# Designing a helical minibinder against a DUF5071 protein

The surface covered by the binder lies near the C-terminus of the target, a DUF5071 domain-containing protein from Paenibacillus. It is a largely hydrophobic patch formed by helices and the end of the chain, with acidic side chains around its rim.

Target sequence: MGAGGVGYIMNNEDEYWPRSAEDRERWASLRAWEPERLEPHIPALLAWLKTGDAGSVEAAAALLPLEYALIVPIRSILKGGDARWKAAVLERLVADLPKDVALELAPDLLTLAMSESEADVEEGVDELAEELLSRWL

Starting binder, a minibinder of 68 residues: QSAAERALEFSEEAREAFRALFRAYKERRRQSGGSGSREDRKEFLQELRQLLQEMLARERARREAEEQ

Structure prediction before any mutation:
């Protein structure tokens, strides 16, 4: 049940979808998917980044080639209230994006670098955002 | 040289202004023990956001001109 999402899950292509963080065969196969096939799964891959397990590494690797397609979904997370998710996305994905792609998030990073949210500060979101901005500016 | 270096062709004046203003924000926050005035933060954020938007708009226009 996808109470907060787009309503329902359309990824019944799950014969080849990773079944767990340790499903190396299916993670490897994602690298062969065309971008158009992966794009509907961006939310699920971004959610996997929160886990911090081996699946988060594989999810980041699958996401990186999508470049500009990632900006709107990432921005949505950065504007949300889940500080742990924000930190994971900054540390594991945004930090490795090409600079021209990452610069599309610079205004969002500025807001985070100046965040007074206790949760953001506790998870280091403000420090991560400041460090990323300092690389570009 | 790469596309990443091309993305770093911001005006030096704008970069210096941004860095100076952000440093001023950090110093003001440090003096206030981290609980500083919300008025100060709002003003710094507004100015920093304006500078950043101007920098990004110039870079976007530069990239578009190169594609013609």
């Amino acid at each position: 049940m996808g109470a907060g999402g787009v309503g329902y899950i359309m990824n019944n292509e799950d014969e080849y979808w990773p079944r767990s963080a340790e499903d190396r065969e299916r993670w490897a196969s994602l690298r062969a998917w065309e971008p158009e096939r992966l794009e509907p799964h961006i939310p699920a891959l971004l959610a996997w980044l929160k886990t911090g397990d081996a699946g988060s590494v594989e999810a980041a690797a699958a996401l990186l080639p999508l470049e500009y397609a990632l900006i709107v979904p990432i921005r949505s997370i950065l504007k949300g209230g889940d500080a742990r998710w924000k930190a994971a996305v900054l540390e594991r994905l945004v930090a490795d994006l090409p600079k021209d792609v990452a610069l599309e998030l610079a205004p969002d990073l500025l807001t985070l670098a100046m965040s007074e949210s206790e949760a953001d500060v506790e998870e280091g979101v403000d420090e991560l955002a400041e460090e990323l901005l300092s690389r570009w500016l | 040289q790469s596309a990443a270096e091309r993305a770093l062709e911001f005006s030096e004046e704008a970069r210096e202004a941004f860095r100076a203003l952000f440093r001023a924000y950090k110093e003001r926050r440090r003096q206030s023990g981290g609980s500083g005035s919300r008025e100060d933060r709002k003003e710094f954020l507004q100015e920093l956001r304006q500078l950043l938007q101007e920098m990004l708009a110039r870079e976007r226009a530069r990239r578009e001109a190169e594609e013609q």

Residues numbered up to 68 below belong to the binder, and all higher numbers belong to the target. At the start, the binder's second helix lays F18, F22 and Y25 against the target's patch, which includes L110, M114 and L137. Its third helix adds L45, L48, L52 and L56, reaching as far as the target's P107. Binder residues R19, K26, R41 and R49 supply polar contacts.

Every structure here is a model, and every verdict rests on a computed assessment of the interface, with no affinity measured. Each step mutates the incumbent, the best design so far, and is compared with it.

## Step 1: F22A + R49F

F22A + R49F is predicted to be strongly deleterious, and the variant has no reliable placement on the target. In the incumbent, F22 on helix 2 covers the target's L110, A113, M114 and E130, while R49 on helix 3 rests on L110 and hydrogen-bonds to T111. Alanine probably leaves a cavity, and phenylalanine cannot make that hydrogen bond. The starting design remains the incumbent.

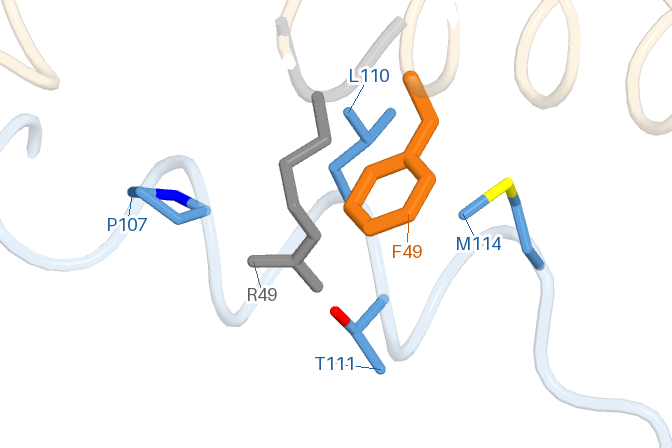
R49F near the target's P107, L110, T111 and M114, with the old side chain in gray, the new in orange and target residues in blue. Here and below, any dashes link polar atoms that lie close in one sampled model; the description keeps to bonds found in a majority of the models.

## Step 2: R41Q + L52I

With R41Q + L52I, the binder is predicted to bind far more weakly, and its position becomes uncertain. On helix 3, R41 hydrogen-bonds to the target's M114 backbone and lies against M114 and E116, while L52 nestles among A106, P107, L110 and L137. Glutamine has less reach, and isoleucine branches closer to the backbone, so either could spoil the fit. Neither is kept.

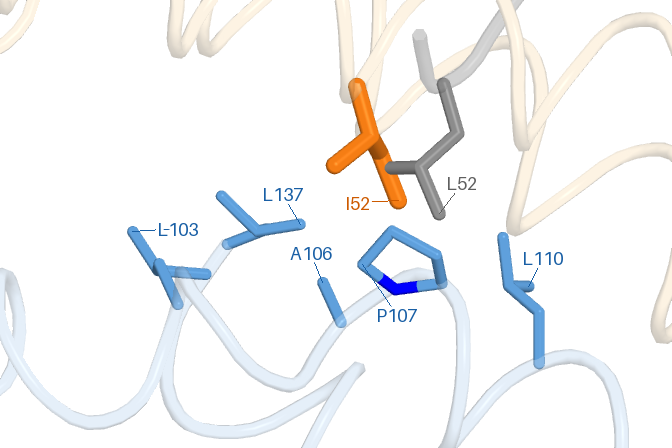
L52I among the target's L103, A106, P107, L110 and L137.

## Step 3: K26Y + Q53R

K26Y + Q53R is predicted to be highly deleterious. K26 on helix 2 forms a salt bridge with the target's E130; tyrosine instead lies against L133, S134 and L137, with the binder docked differently. Position 53 makes no lasting contact as either residue. The lysine may help fix the binder's orientation, and the incumbent stays.

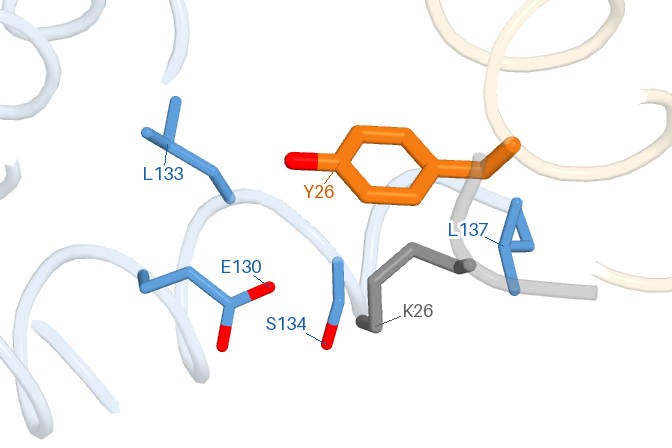
K26Y with the target's E130, L133, S134 and L137, the old binder superimposed on the new pose.

## Step 4: R19P + K26P

Much weaker binding is predicted for R19P + K26P, which yields no trustworthy complex and is discarded. The mutations remove R19's hydrogen bond to the target's L137 backbone and K26's salt bridge with E130. Proline also lacks the backbone NH that a helix needs, so helix 2 itself may be distorted.

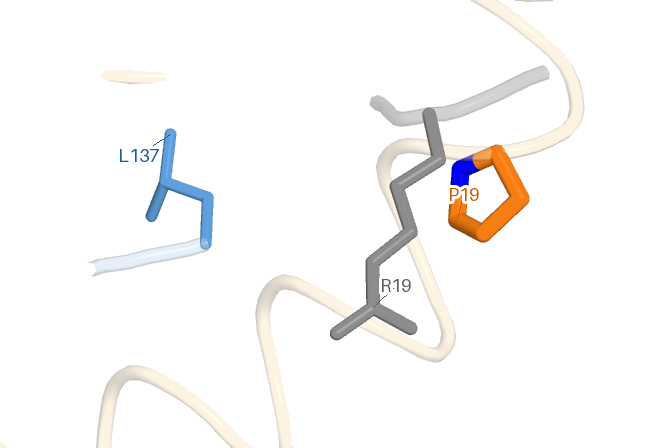
R19P near the target's L137, with the variant overlaid on the incumbent's pose.

## Step 5: R29N + F44W

R29N + F44W is also predicted to be strongly deleterious. R29, on helix 2, only grazes the target's S115 and D126, and asparagine makes no stable contact. Position 44 on helix 3 brushes M114 with either ring. Elsewhere, the binder's F22 loses M114, although R19 and K26 pack more closely and R60 gains a salt bridge to the target's E104. These mixed changes do not explain so large a drop. The pair is dropped.

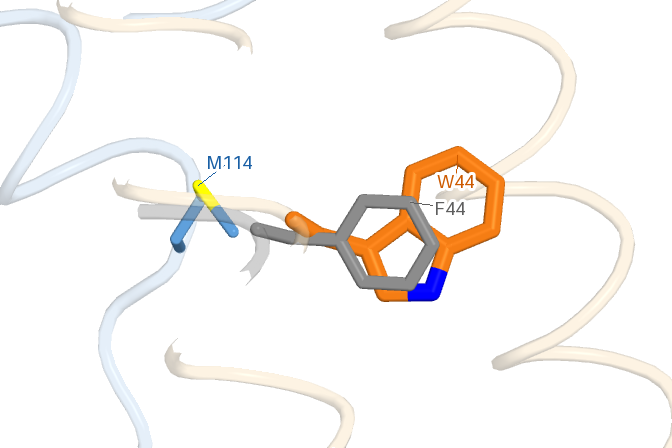
F44W beside the target's M114.

## Step 6: R15V + F22E

The R15V + F22E variant is predicted to bind far more weakly, with no dependable binding mode. In the incumbent, R15 on helix 2 leans on the target's L137, which valine may be too short to reach. Glutamate at 22 would put a negative charge against the target's L110 and M114 and next to E130, a likely penalty in both burial and repulsion. The incumbent is retained.

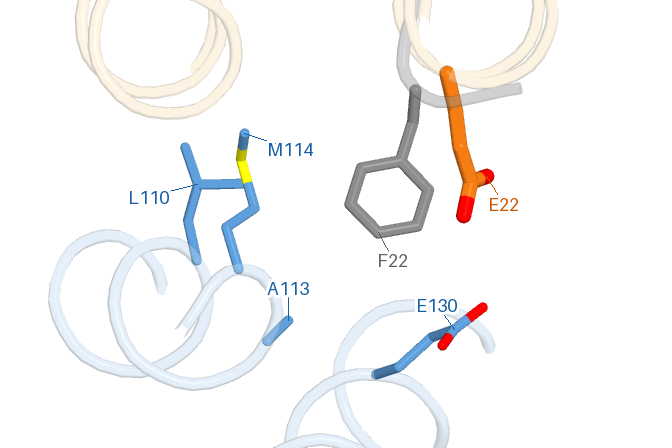
F22E facing the target's L110, A113, M114 and E130, with the variant overlaid on the incumbent's pose.

## Step 7: Y25F + R63H

Y25F + R63H is predicted to be very deleterious, leaving the binder's placement unresolved. Y25 on helix 2 packs against the target's M114, and R63, late in helix 3, only skims D100. Phenylalanine keeps the ring and loses just the hydroxyl, so the old contacts offer no clear explanation. Both mutations are set aside.

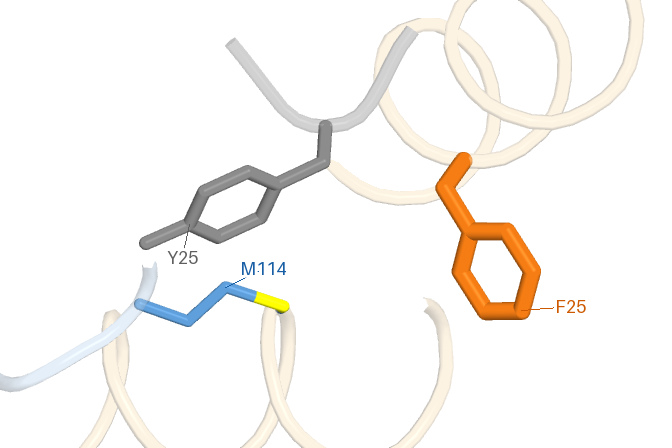
Y25F beside the target's M114, with the variant overlaid on the incumbent's pose.

## Step 8: F18V + K26H

For F18V + K26H, the prediction is much weaker binding. Valine at 18 still touches the target's L137, but histidine at 26 gives up the E130 salt bridge and only brushes S134. The binder shifts: F22 trades M114 and E130 for L133 and S134, R19 loses its bond to L137, and R41 gains one to the A113 backbone. As in step 3, replacing K26 accompanies a displaced binder, consistent with an anchoring role. The incumbent stands.

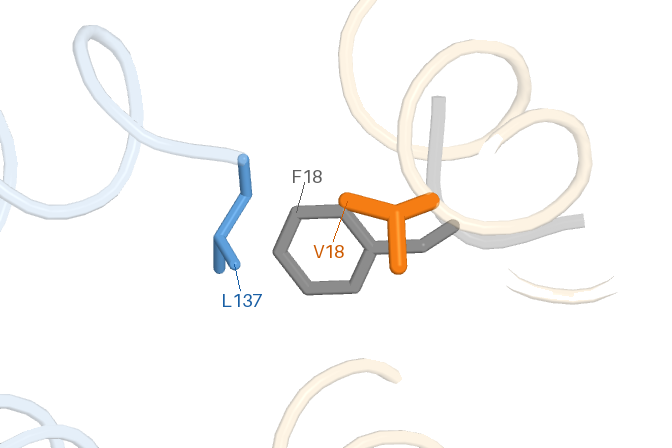
F18V against the target's L137, the old binder superimposed on the new pose.

## Step 9: A4N + K26R

A4N + K26R is predicted to be severely deleterious, and no convincing complex emerges. A4 on helix 1 has no regular contact with the target. Arginine keeps the charge with which K26 pairs with the target's E130, so charge alone may not suffice and side-chain shape may matter. Asparagine could also weaken helix 1. Neither mutation is carried forward.

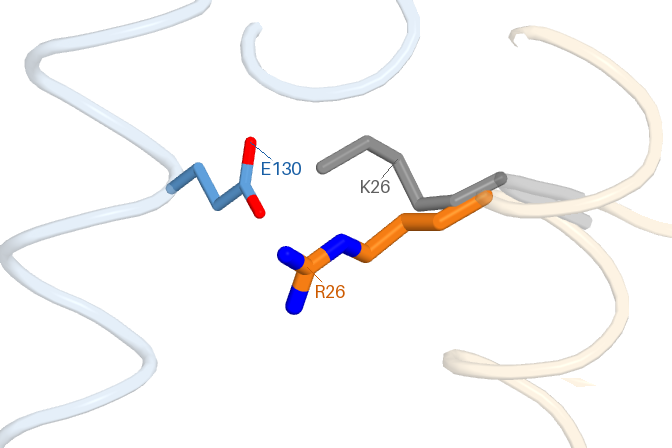
K26R near the target's E130, with the variant overlaid on the incumbent's pose.

## Step 10: G36L + R63K

G36L + R63K is predicted to be beneficial. G36, in the loop between helices 2 and 3, has no persistent target contact, whereas L36 hydrogen-bonds through its backbone to the target's E116. Replacing a flexible glycine may help the loop settle there. K63 skims D100 just as arginine does, and F22 loses its packing on M114. The loop is the likelier source of the gain, though neither mutation is tested alone. This variant becomes the incumbent.

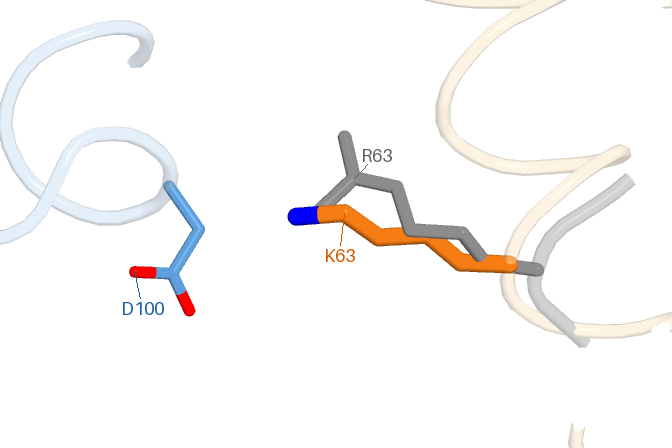
R63K near the target's D100, the old binder superimposed on the new pose.

## Step 11: L36R + Q53M

L36R + Q53M is predicted to bind far more weakly than the new incumbent, and cannot be placed with confidence. The binder's L36 bonds to the target's E116, while Q53 only grazes P107. Arginine might seem suited to a glutamate neighbour, but the existing bond uses the backbone, and a different side chain may change the loop's shape. The cause is unclear, and L36 and Q53 stay.

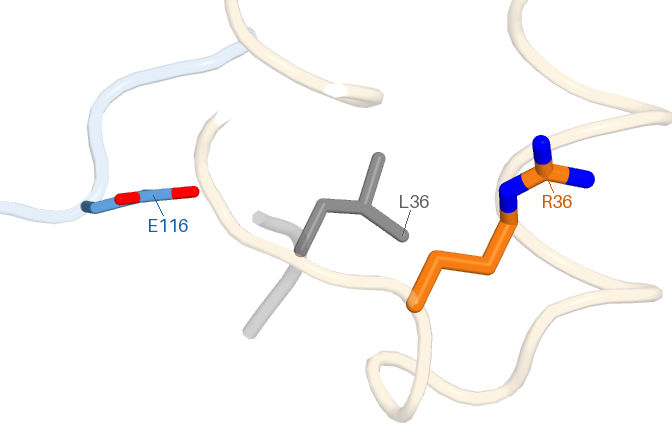
L36R near the target's E116.

## Step 12: F22H + L52I

A large loss in binding is predicted for F22H + L52I. Histidine at 22 retains the target's E130 but loses L110 and A113, while isoleucine at 52 keeps all of leucine's partners. The binder's M55 also loses L137, and added packing by L8 and R49 does not compensate. The contacts point toward position 22, where a smaller, more polar ring seems to cover the patch poorly, but they do not clear L52I. The incumbent is unchanged.

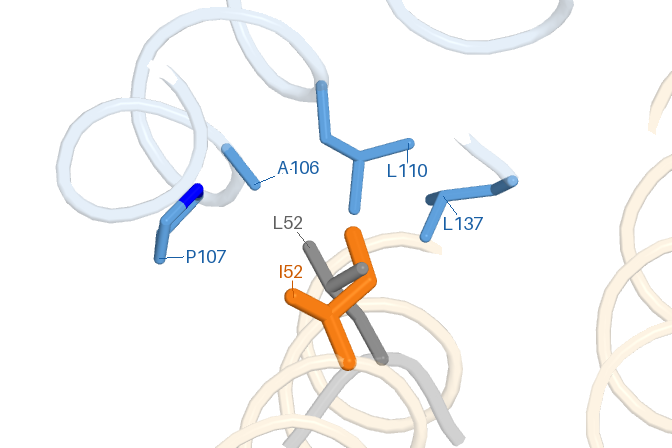
L52I against the target's A106, P107, L110 and L137.

## Step 13: F22S + L56F

F22S + L56F is predicted to be strongly deleterious, with no credible docking. Serine is too small and polar to be a likely substitute for F22 over the target's L110 and A113. L56 on helix 3 now rests on the target's L103 and A106, where a rigid ring may be too bulky. The variant is rejected.

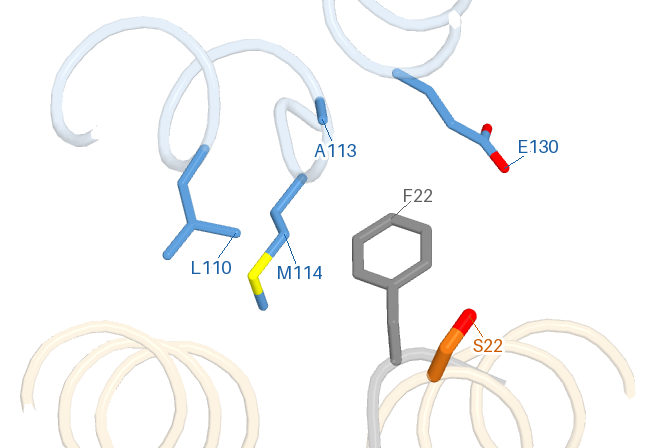
F22S facing the target's L110, A113, M114 and E130, with the variant overlaid on the incumbent's pose.

## Step 14: F18T + L52F

F18T + L52F is predicted to bind much more weakly, and the model settles on no reliable arrangement. Both F18 and L52 touch the target's L137, and L52 also meets A106, P107 and L110. Threonine removes hydrophobic bulk from helix 2, while phenylalanine adds it on helix 3 and may crowd that site. Neither is adopted.

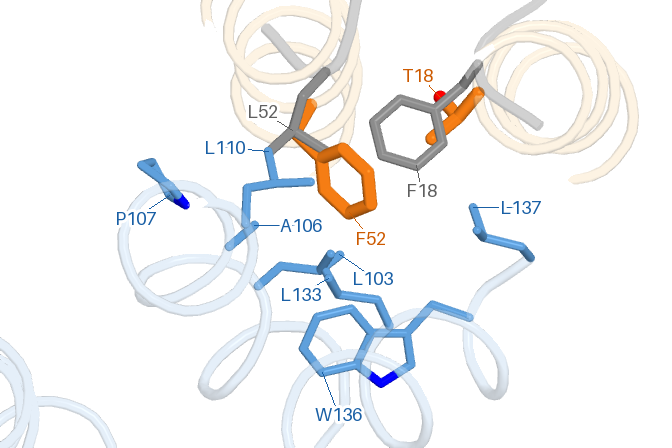
F18T + L52F with the target's L103, A106, P107, L110, L133, W136 and L137.

## Step 15: S37P + R41Y

With S37P + R41Y, the binder is predicted to bind more tightly. Y41 preserves arginine's hydrogen bond to the target's M114 backbone and its packing on M114, and adds packing on E116. Tyrosine suits such an edge, offering both a broad ring and a hydrogen-bond donor. Position 37 has no steady contact before or after, though proline may stiffen the loop. The binder's R29 also gains a hydrogen bond to the S115 backbone and a salt bridge with D126. The credit belongs to the pair, and both mutations enter the incumbent.

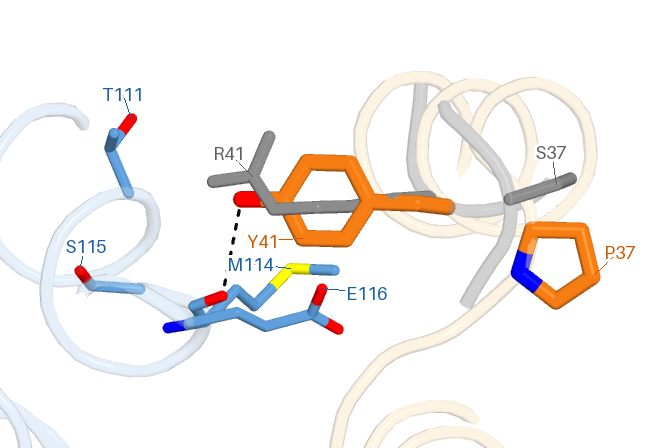
S37P + R41Y near the target's T111, M114, S115 and E116.

## Step 16: R19Y + L52H

R19Y + L52H is predicted to be highly deleterious, and the binder's position is again in doubt. Tyrosine replaces the arginine that hydrogen-bonds to the backbone of L137, the target's last residue. Histidine would bring polar atoms into L52's hydrophobic site among A106, P107, L110 and L137. Either could be costly, and the incumbent holds.

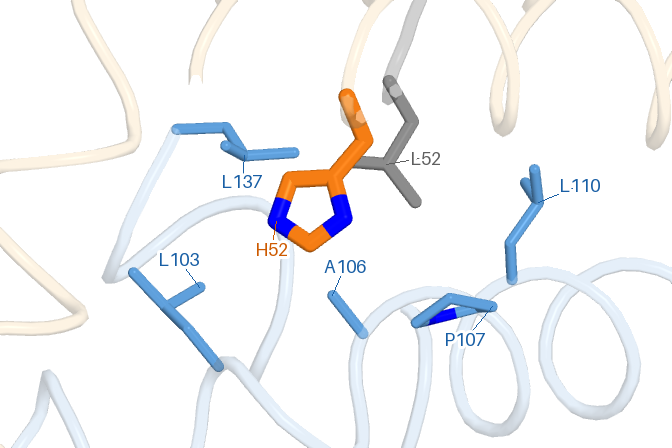
L52H among the target's L103, A106, P107, L110 and L137, with the variant overlaid on the incumbent's pose.

## Step 17: S11H + Q46T

S11H + Q46T is predicted to be neutral. Neither position 11, in a loop, nor 46, on helix 3, makes lasting target contact before or after, which probably explains the tolerance. The binder's Y25 and R29 gain contacts with the target's E116 while F18 loses L137, with little net effect. The incumbent is kept.

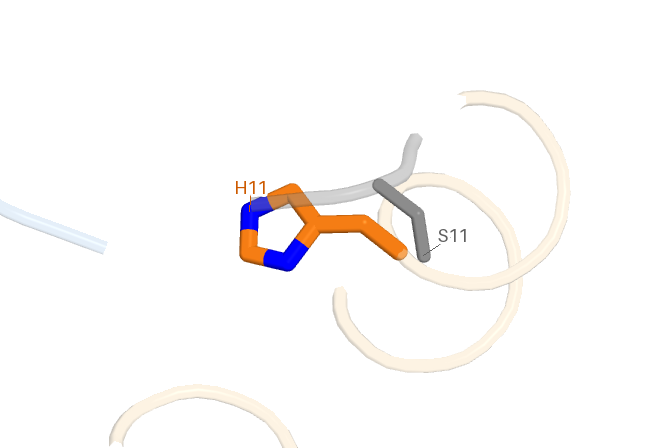
S11H, with no target residue close enough to be drawn.

## Step 18: A3P + R49E

A3P + R49E is predicted to leave binding about the same. Position 3 on helix 1 makes no steady contact as either residue. E49 still packs on the target's L110 but loses arginine's hydrogen bond to T111. That bond and the positive charge therefore appear dispensable, which suggests that F22A or the new ring at 49 accounts for step 1. The incumbent is not replaced.

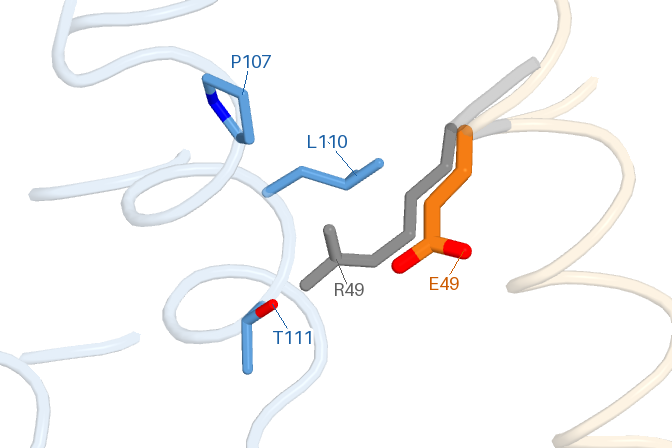
R49E near the target's P107, L110 and T111.

## What this target wants from a binder

The best design comes from step 15 and carries G36L + S37P + R41Y + R63K. It has a confidently modelled interface and is predicted to bind more tightly than the start.

Final binder: QSAAERALEFSEEAREAFRALFRAYKERRRQSGGSLPREDYKEFLQELRQLLQEMLARERARKEAEEQ

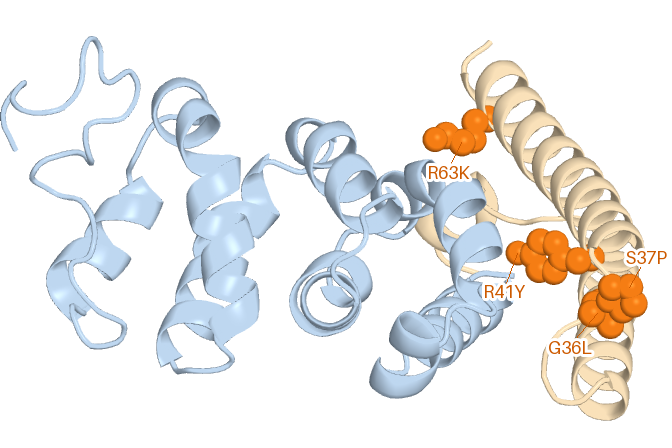
The final complex, with the target in pale blue, the binder in pale orange and side chains that differ from the start as orange spheres.

The predictions favor a hydrophobic core over the target's L110, M114 and L137. The binder supplies it with aromatic rings at 18, 22 and 25, leucines at 45, 48, 52 and 56, and methionine at 55. Every variant that replaces F22 or L52 fares far worse, although each carries a second mutation.

Around the core, the models favor polar contacts of the right reach: K26 to the target's E130, R19 to the L137 backbone, and R29 to S115 and D126. Both predicted gains involve the edge near the target's M114 and E116. There, the final binder uses Y41 to pack and hydrogen-bond, and a loop containing L36 and P37 that bonds to E116 through S35 and the L36 backbone.

Positions 3, 11 and 46 tolerate the mutations tried, and 49 accepts glutamate. The predictions argue against small or polar residues at 22, reshaping the side chain at 52, putting prolines into helix 2, and replacing K26, even with arginine.